# Nanobody substitutions against a TY-Chap domain protein

The target is the TY-Chap central domain-containing protein from Symbiobacterium.

Target sequence: MNKAEMYYEYLKEEGYVPRYDSDGDIVFKVEGLTYLLFASEDDEPFFRLCLPNIWKVESAAERERALAAACRVNAEIKVVKLHLVEDNVWASVEMLIDPPEGFKPVFDRALKIVRLGAERFVSYMNTPVQ

Starting nanobody, numbered sequentially along the chain: EVQLLESGGGLVQPGGSLRLSCAASGFTFSEYAMSWVRQAPGKGPEWVSGISFDGDYTWYAASVKGRFTISRDNSKNTLYLQMNSLRAEDTAVYYCARLVFGRSAIRLDPRGQGTLVTVSS

Predicted starting complex, target first:
């Protein structure tokens, strides 16, 4: 059973509804949020759980604000990384876990951490439209 | 339909305290992170504080850190803001808002009329 199959079966056992995307990574929803769980076999201990595309950057000025907010969140919350992928901000939890099944006891906390990072980032970016 | 109803505002002297409440209905309150946002006369909106969906984590704007405390009671569908050591610059209409993800511009989603806090001698 490779790492992708292990992740997929664990998610099913825990009551999630996972699916594979076209790259072989795992996509699932929790409370209306779509998570991406990367399953690269090239780096066996590497665990990466993401909330992709939490903020679309639409100008150079907004990019500067997003980078500042991301840096602030990254300094404040353990383990989570807020970062740009082209014009979108992602929140990611990345860990080195050996053996790979060691993700199971920390998975629920990883979900909370990536969500907290995204929520705090959005709070720092928030400028409600008048 | 989502409803947020703010209350607890009023007139208070500098150094005083107030506790704001926000009653939520029309959605599953315990699934959303919540925030307080304020708007002072003649100024744009300012984010004040946030709290995670389960209440385990809170975060604050620098202008209120150490003076304000956000909390929630998921069994009562209610969000709170305890405001201590109030200053004239805290004068504003206060709104509660939920965080909404997955829309093109992820935003705080205020829906209520707000509650006015006036800090004046």
């Amino acid at each position: 059973m490779n790492k992708a199959e292990m992740y997929y079966e664990y998610l099913k056992e825990e009551g999630y509804v996972p699916r594979y995307d076209s790259d072989g990574d795992i996509v699932f929803k929790v409370e209306g949020l779509t998570y991406l769980l990367f399953a690269s076999e090239d780096d066996e201990p590497f665990f990466r759980l993401c909330l992709p595309n939490i903020w679309k950057v639409e100008s150079a000025a907004e990019r500067e604000r997003a980078l500042a907010a991301a840096c602030r969140v990254n300094a404040e919350i353990k383990v989570v990384k807020l970062h740009l992928v082209e014009d979108n901000v992602w929140a990611s939890v990345e860990m080195l876990i050996d053996p790979p099944e060691g993700f199971k006891p920390v998975f629920d906390r990883a979900l909370k951490i990536v969500r907290l990072g995204a929520e705090r980032f959005v709070s720092y970016m928030n400028t409600p439209v008048q | 339909e989502v409803q947020l109803l703010e209350s607890g505002g009023g007139l208070v002297q500098p150094g005083g305290s107030l506790r704001l409440s926000c009653a939520a209905s029309g959605f599953t309150f315990s699934e959303y992170a919540m925030s307080w946002v304020r708007q002072a006369p003649g100024k744009g909106p300012e984010w004040v504080s946030g709290i995670s969906f389960d209440g385990d984590y809170t975060w604050y704007a620098a202008s209120v850190k150490g003076r304000f405390t956000i909390s929630r009671d998921n069994s009562k569908n209610t969000l709170y803001l305890q405001m201590n050591s109030l200053r004239a610059e805290d004068t504003a209409v206060y709104y509660c808002a939920r965080l909404v993800f997955g829309r093109s511009a992820i935003r705080l989603d205020p829906r209520g009329q707000g509650t006015l806090v006036t800090v004046s001698s």

All structures here were computed rather than measured, so every effect on binding is a prediction.

## 1. S52Y and T58E

Both substitutions fell in the binder's CDR2, where Ser52 grazed target Glu119 and Thr58 grazed target Arg120. The pair was likely a major setback for predicted binding, and the starting design was retained.

The variant could not be placed reliably on the target. Tyrosine may have been too bulky for the space around the serine, but its effect could not be separated from that of the new glutamate.

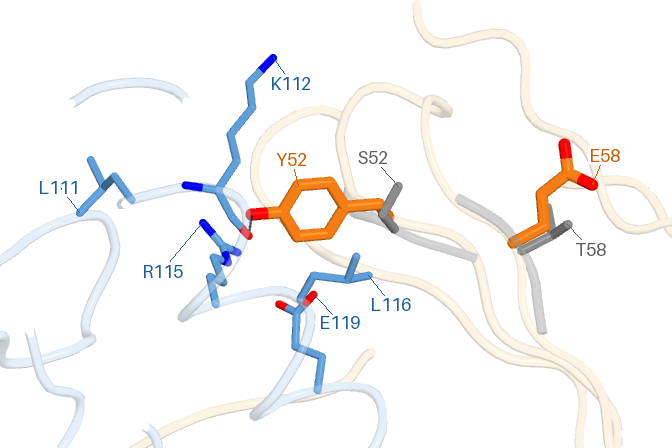
S52Y and T58E, with old side chains in gray, new ones in orange, and target Leu111, Lys112, Arg115, Leu116 and Glu119 in blue. Throughout, dashed lines are the polar contacts of just the one model drawn; the discussion ignores those that don't recur across predictions.

## 2. A105G and L108I

In the binder's CDR3, Ala105 had no consistent contact, while Leu108 rested against target Asn126. Tighter binding was computed for A105G with L108I, and both were carried forward.

Gly105 brushed target Asn53, Ile54 and Trp55, and Ile108 kept the Asn126 contact. Binder Ile106 gained target Leu33, while binder Leu99 lost target Val122. Glycine's flexible backbone may have helped the loop settle against the target's strand, although neither substitution was tested alone.

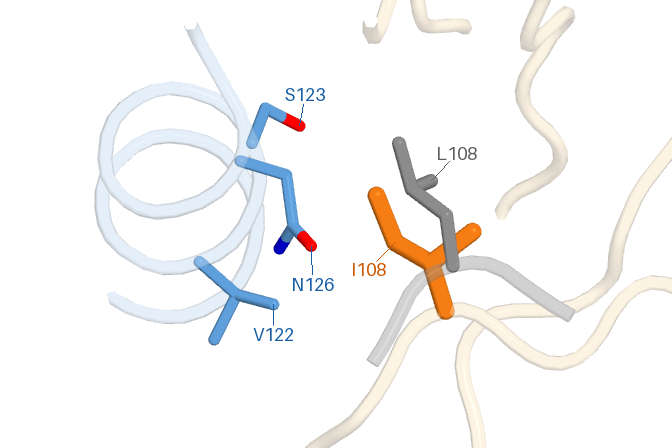
L108I beside target Val122, Ser123 and Asn126.

## 3. S35D

Binder Ser35, in CDR1, made only glancing contact with target Ser123. Following S35D, predicted binding was greatly reduced, and serine stayed.

Asp35 formed a salt bridge with target Arg120 and a hydrogen bond to Ser123, so the contacts did not explain the loss. One possibility is that stripping water from the carboxylate cost more than these interactions returned.

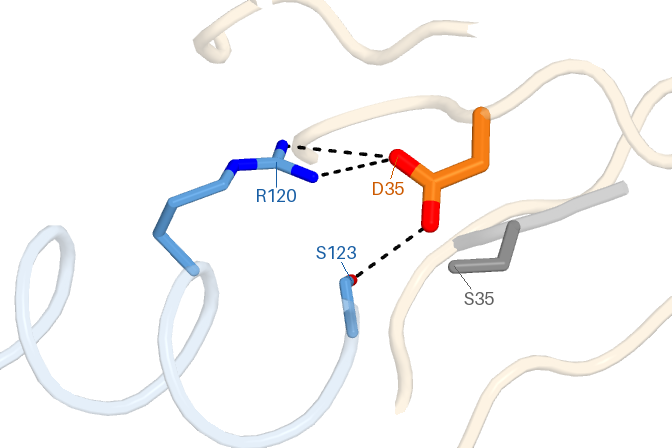
S35D with target Arg120 and Ser123.

## 4. E31D and W59Y

Binder Glu31, in CDR1, lay against the target's own Glu31 and made a backbone hydrogen bond to target Arg115. Binder Trp59, in CDR2, covered target Leu116, Glu119, Arg120 and Ser123, hydrogen-bonding to the last. The substitutions left a much weaker predicted binder and were dropped.

No dependable binding geometry emerged. Shrinking a ring that spanned so much of the target's helix was a plausible cause, though this pair alone could not establish it.

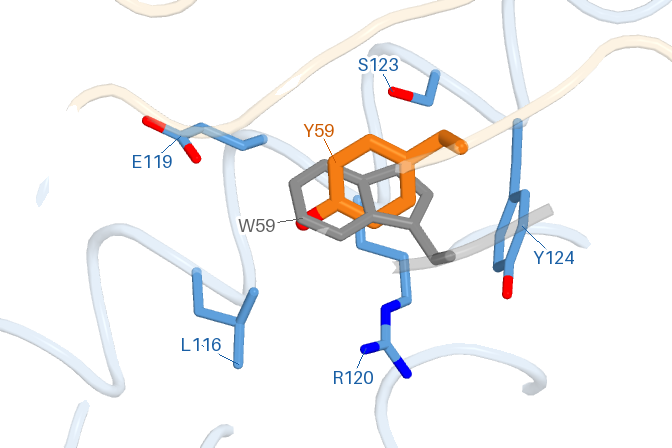
W59Y among target Leu116, Glu119, Arg120, Ser123 and Tyr124.

## 5. W59Y and I106L

The same replacement of the helix-covering Trp59 came with I106L in CDR3. Binder Ile106 touched target Leu33, Ile54 and Val122 and shared a backbone hydrogen bond with Ile54. With both included, the binder was expected to underperform the best design so far, and neither was kept.

Tyr59 retained target Arg120 and Ser123 but lost Leu116, Glu119 and the hydrogen bond, which may explain the decline. Leu106 kept its backbone bond and sat against target Ala118 and Val122, and binder Leu99 regained Val122.

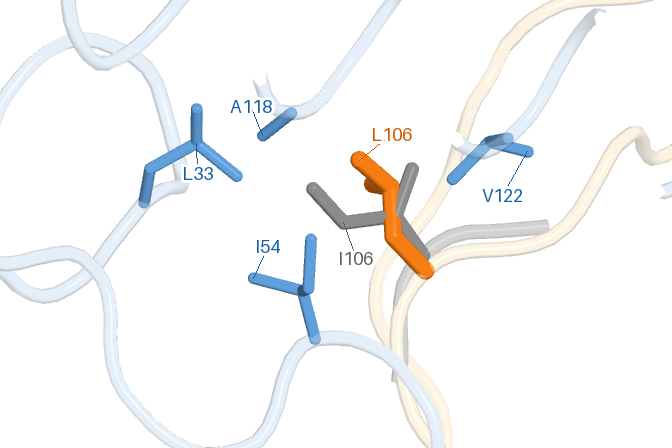
I106L with target Leu33, Ile54, Ala118 and Val122.

## 6. S35G and S104R

Binder Ser35 skimmed target Ser123, and Ser104 in CDR3 was hydrogen-bonded, backbone to backbone, with target Lys56. The prediction for this pair was sharply reduced binding, so both serines remained.

The modelled complex was too uncertain to read. Glycine might have loosened the nanobody's fold, or arginine might have been repelled by Lys56.

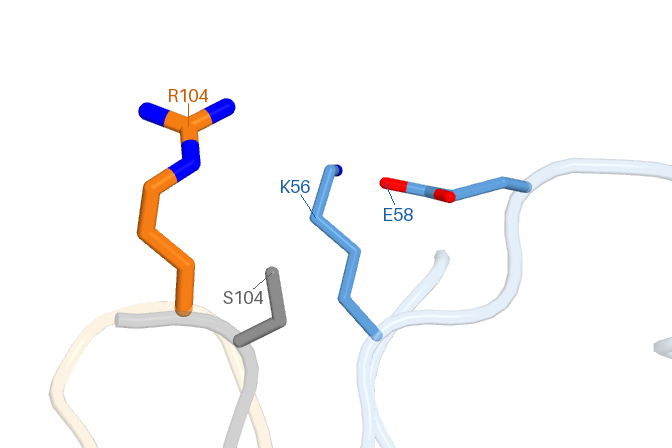
S104R near target Lys56 and Glu58.

## 7. W59H

Here binder Trp59, lying across target Leu116, Glu119, Arg120 and Ser123, was changed alone. W59H was likely a setback for modelled binding and was not adopted.

His59 still hydrogen-bonded to target Ser123 and touched Arg120 and Tyr124, but no longer reached Leu116 or Glu119. Because the hydrogen bond survived, tryptophan's broad surface was probably what histidine failed to replace.

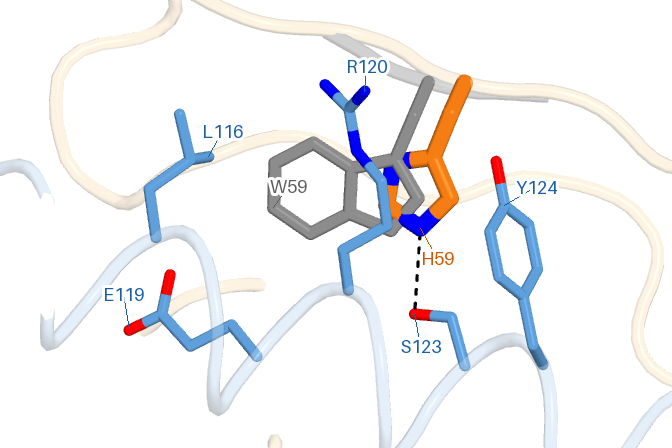
W59H with target Leu116, Glu119, Arg120, Ser123 and Tyr124.

## 8. A33F and R107Y

Binder Ala33 in CDR1 sat against target Glu119, and Arg107 in CDR3 lay on target Trp55. Far weaker binding was computed for the pair, which was set aside.

There was no trustworthy pose to inspect. An alanine already touching the target may leave no room for a phenyl ring, but the loss of arginine could also have contributed.

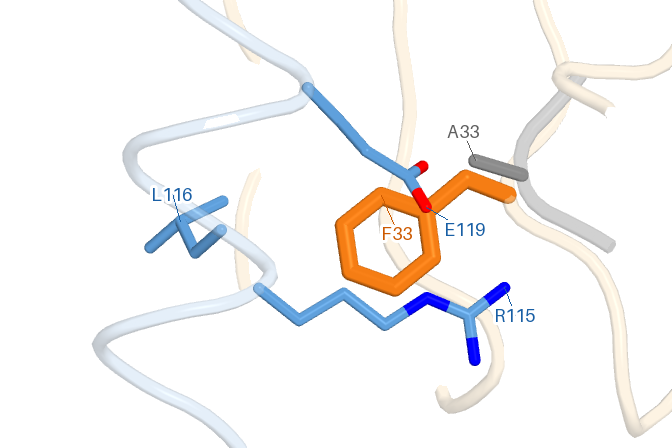
A33F beside target Arg115, Leu116 and Glu119.

## 9. Y32W and Y57H

Binder Tyr32 in CDR1 just reached target Arg115, while Tyr57 in CDR2 leaned on target Leu116. Following these substitutions, predicted binding was reduced, and both tyrosines stayed.

Trp32 only brushed target Glu31 and Arg115, and His57 still met Leu116. The losses lay elsewhere: binder Asp54's salt bridge to target Lys112, Ser104's backbone bond to target Lys56, and Arg107's contact with target Trp55. Although binder Phe101 gained target Glu31, the pattern suggested a less favorable seating of the loops.

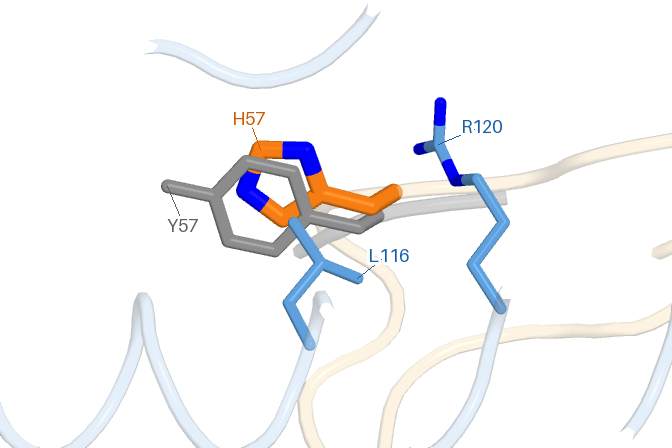
Y57H with target Leu116 and Arg120.

## 10. E31D

This substitution shortened binder Glu31, which touched target Glu31 and bonded through its backbone to target Arg115. E31D left a roughly equal predicted binder and was not carried forward.

Asp31 kept both interactions, with its negative charge close to the target glutamate. A backbone bond need not depend on side-chain length, which may explain the tolerance. This also pointed toward W59Y, or the combination, as the trouble in variant 4.

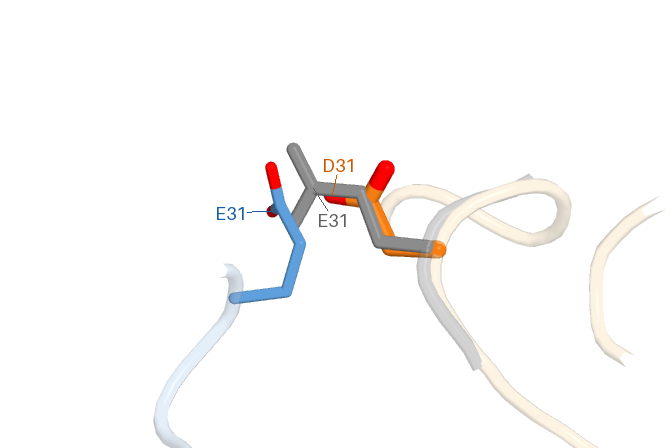
The binder's E31D next to target Glu31.

## 11. S52G and R107E

Binder Ser52 lightly touched target Glu119, and binder Arg107 rested on target Trp55. With these substitutions included, the binder was expected to fall far short of the best design so far, which stood.

Neither new residue held a steady contact. Arginine can lie favorably on an electron-rich tryptophan face, whereas glutamate is poorly suited to it. That loss may have mattered, as may added flexibility in CDR2 from glycine.

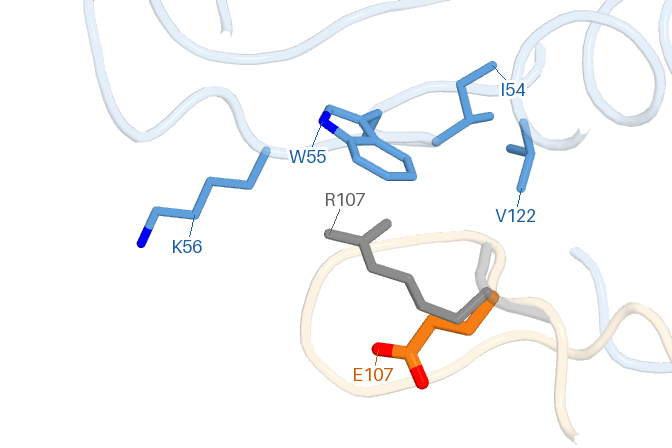
R107E with target Ile54, Trp55, Lys56 and Val122.

## 12. L99Y

In the best design so far, Leu99 of CDR3 contacted target Glu119. The prediction for L99Y was enhanced binding, and it joined A105G and L108I.

Tyr99 kept Glu119, reached target Val122 and hydrogen-bonded to target Ser123. Binder Ile108 also gained Val122, while binder Trp59 stopped packing against Ser123 but kept its hydrogen bond. Tyrosine probably suited this stretch of helix by offering a ring to the valine and a hydroxyl to the serine.

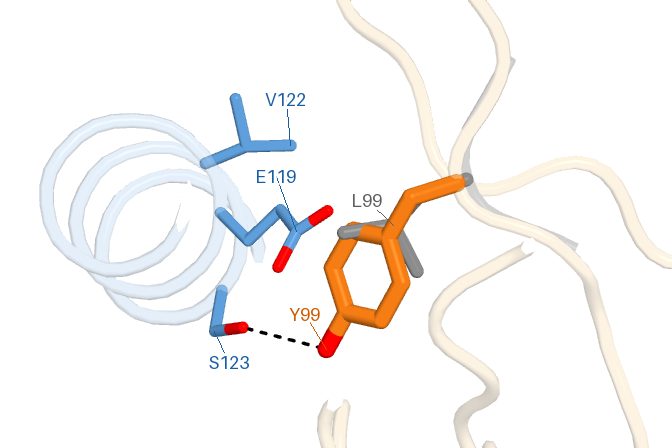
L99Y against target Glu119, Val122 and Ser123.

## 13. I106V and R107I

Binder Ile106 nestled against target Leu33, Ile54 and Val122, and its neighbor Arg107 lay on target Trp55. For predicted binding the pair was likely a wash, and it was not kept.

Val106 preserved the backbone bond to Ile54 but lost Leu33, and Ile107 left Trp55, only grazing Val122. Binder Tyr99 lost Val122, and binder Ser104 lost its bond to target Lys56. Meanwhile, binder Phe101 gained target Leu51, Ala118 and Glu119, perhaps offsetting those losses.

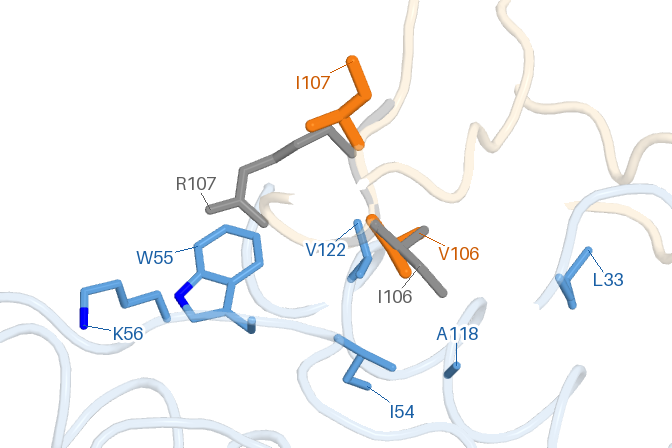
I106V and R107I with target Leu33, Ile54, Trp55, Lys56, Ala118 and Val122.

## 14. D56S and W59N

In CDR2, binder Asp56 formed a salt bridge with target Lys112, while Trp59 covered target Leu116, Glu119 and Arg120 and bonded to Ser123. Much weaker binding was computed for this variant, and it was discarded.

Ser56 merely brushed Leu116, and Asn59 packed only against target Tyr124. Losing a charge pair together with the broad aromatic contact probably accounted for the drop, in unknown proportions.

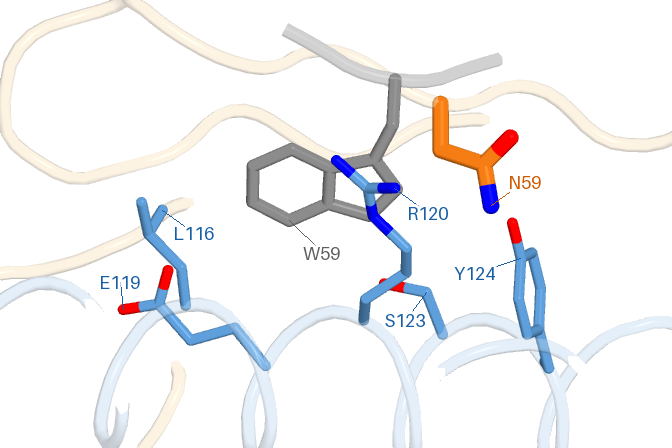
W59N among target Leu116, Glu119, Arg120, Ser123 and Tyr124.

## 15. I106L and I108L

Binder Ile106 contacted target Leu33, Ile54 and Val122, and binder Ile108 contacted target Val122 and Asn126. Following the change of both to leucine, predicted binding was enhanced, and both were carried forward.

Leu106 kept the backbone bond to Ile54 while its side chain lay against target Ala118, Glu119 and Val122. Binder Phe101 picked up Ile54, and Leu108, the starting residue restored, kept Asn126. Leucine's different branching may have shared this largely nonpolar surface better among the CDR3 side chains, though neither substitution was isolated. I106L had also appeared in variant 5, where W59Y may have masked any benefit.

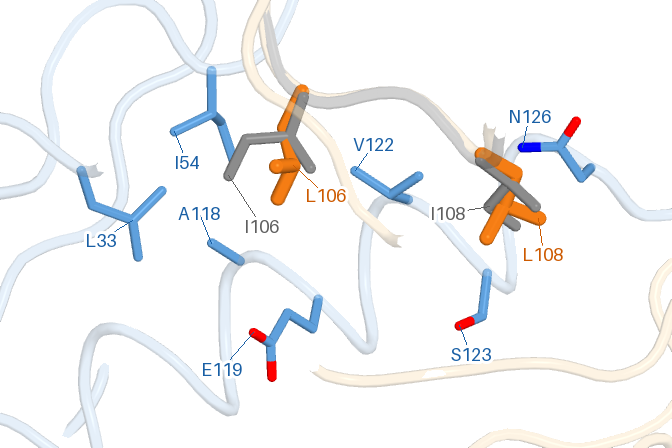
I106L and I108L with target Leu33, Ile54, Ala118, Glu119, Val122, Ser123 and Asn126.

## 16. F53M and Y57S

In the binder's CDR2, Phe53 lay against target Lys112 and Arg115, and Tyr57 against target Leu116. The substitutions left a weaker predicted binder, so both rings stayed.

Met53 touched target Glu31 instead, Ser57 still met Leu116, and binder Asp56 lost its salt bridge to Lys112. The aromatic residues may have helped hold CDR2 against this basic part of the helix.

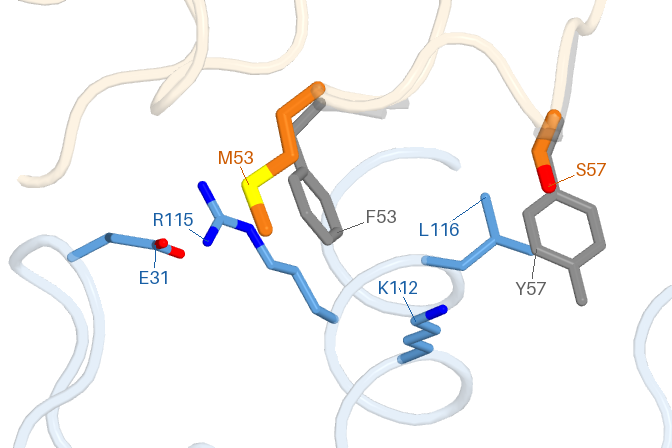
F53M and Y57S with target Glu31, Lys112, Arg115 and Leu116.

## 17. W59M and L108Y

Binder Trp59 spanned target Leu116, Glu119 and Arg120 and bonded to Ser123, while binder Leu108 met target Asn126. With both substitutions included, the binder was expected to trail the best design so far by a wide margin, and neither was adopted.

No reliable pose was found. Methionine lacks tryptophan's flat surface and hydrogen-bond donor, consistent with the other losses at position 59, though crowding by Tyr108 was also possible.

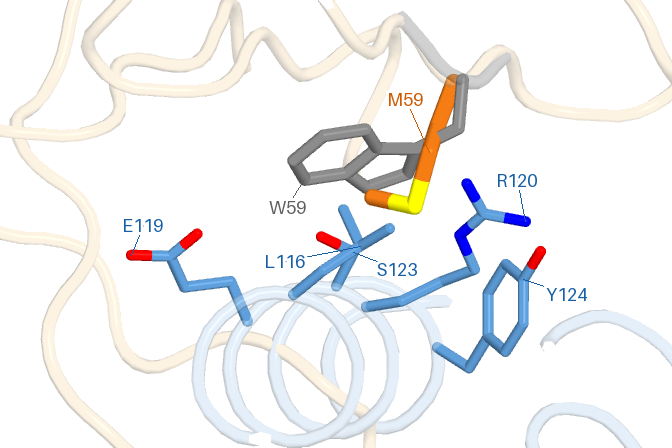
W59M laid onto the earlier design's pose, with target Leu116, Glu119, Arg120, Ser123 and Tyr124.

## What the predictions favor

Variant 15 was the best overall, with far better predicted binding than the start, from which it differed by L99Y, A105G and I106L.

Final sequence: EVQLLESGGGLVQPGGSLRLSCAASGFTFSEYAMSWVRQAPGKGPEWVSGISFDGDYTWYAASVKGRFTISRDNSKNTLYLQMNSLRAEDTAVYYCARYVFGRSGLRLDPRGQGTLVTVSS

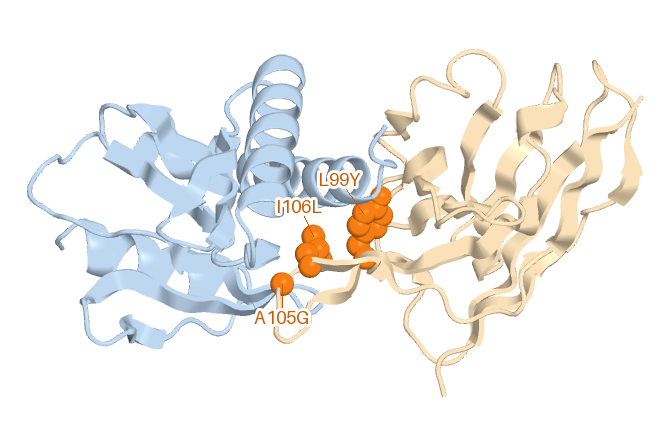
The final complex, with the target in pale blue, the binder in pale orange and side chains that differ from the start as orange spheres.

The predictions favor aromatic coverage of the target helix running from Lys112 to Asn126. Binder Trp59 appears central, since every variant replacing it fared worse. Binder Tyr99 adds packing and a hydrogen bond to target Ser123. Near the helix's other end, binder Phe53 and Tyr57 supply rings, while Asp54 and Asp56 pair with target Lys112.

In CDR3, they favor backbone bonds from binder positions 104 and 106 to target Lys56 and Ile54, with glycine between them and aliphatic side chains at 106 and 108, best as a pair of leucines. Binder Arg107 covers target Trp55, although isoleucine was tolerated alongside I106V.

They disfavor smaller residues at binder position 59 and aspartate at 35, despite its salt bridge. Bulky rings at 33 or 52, glutamate at 107 and removal of the rings at 53 and 57 also look risky, though that evidence comes only from paired substitutions.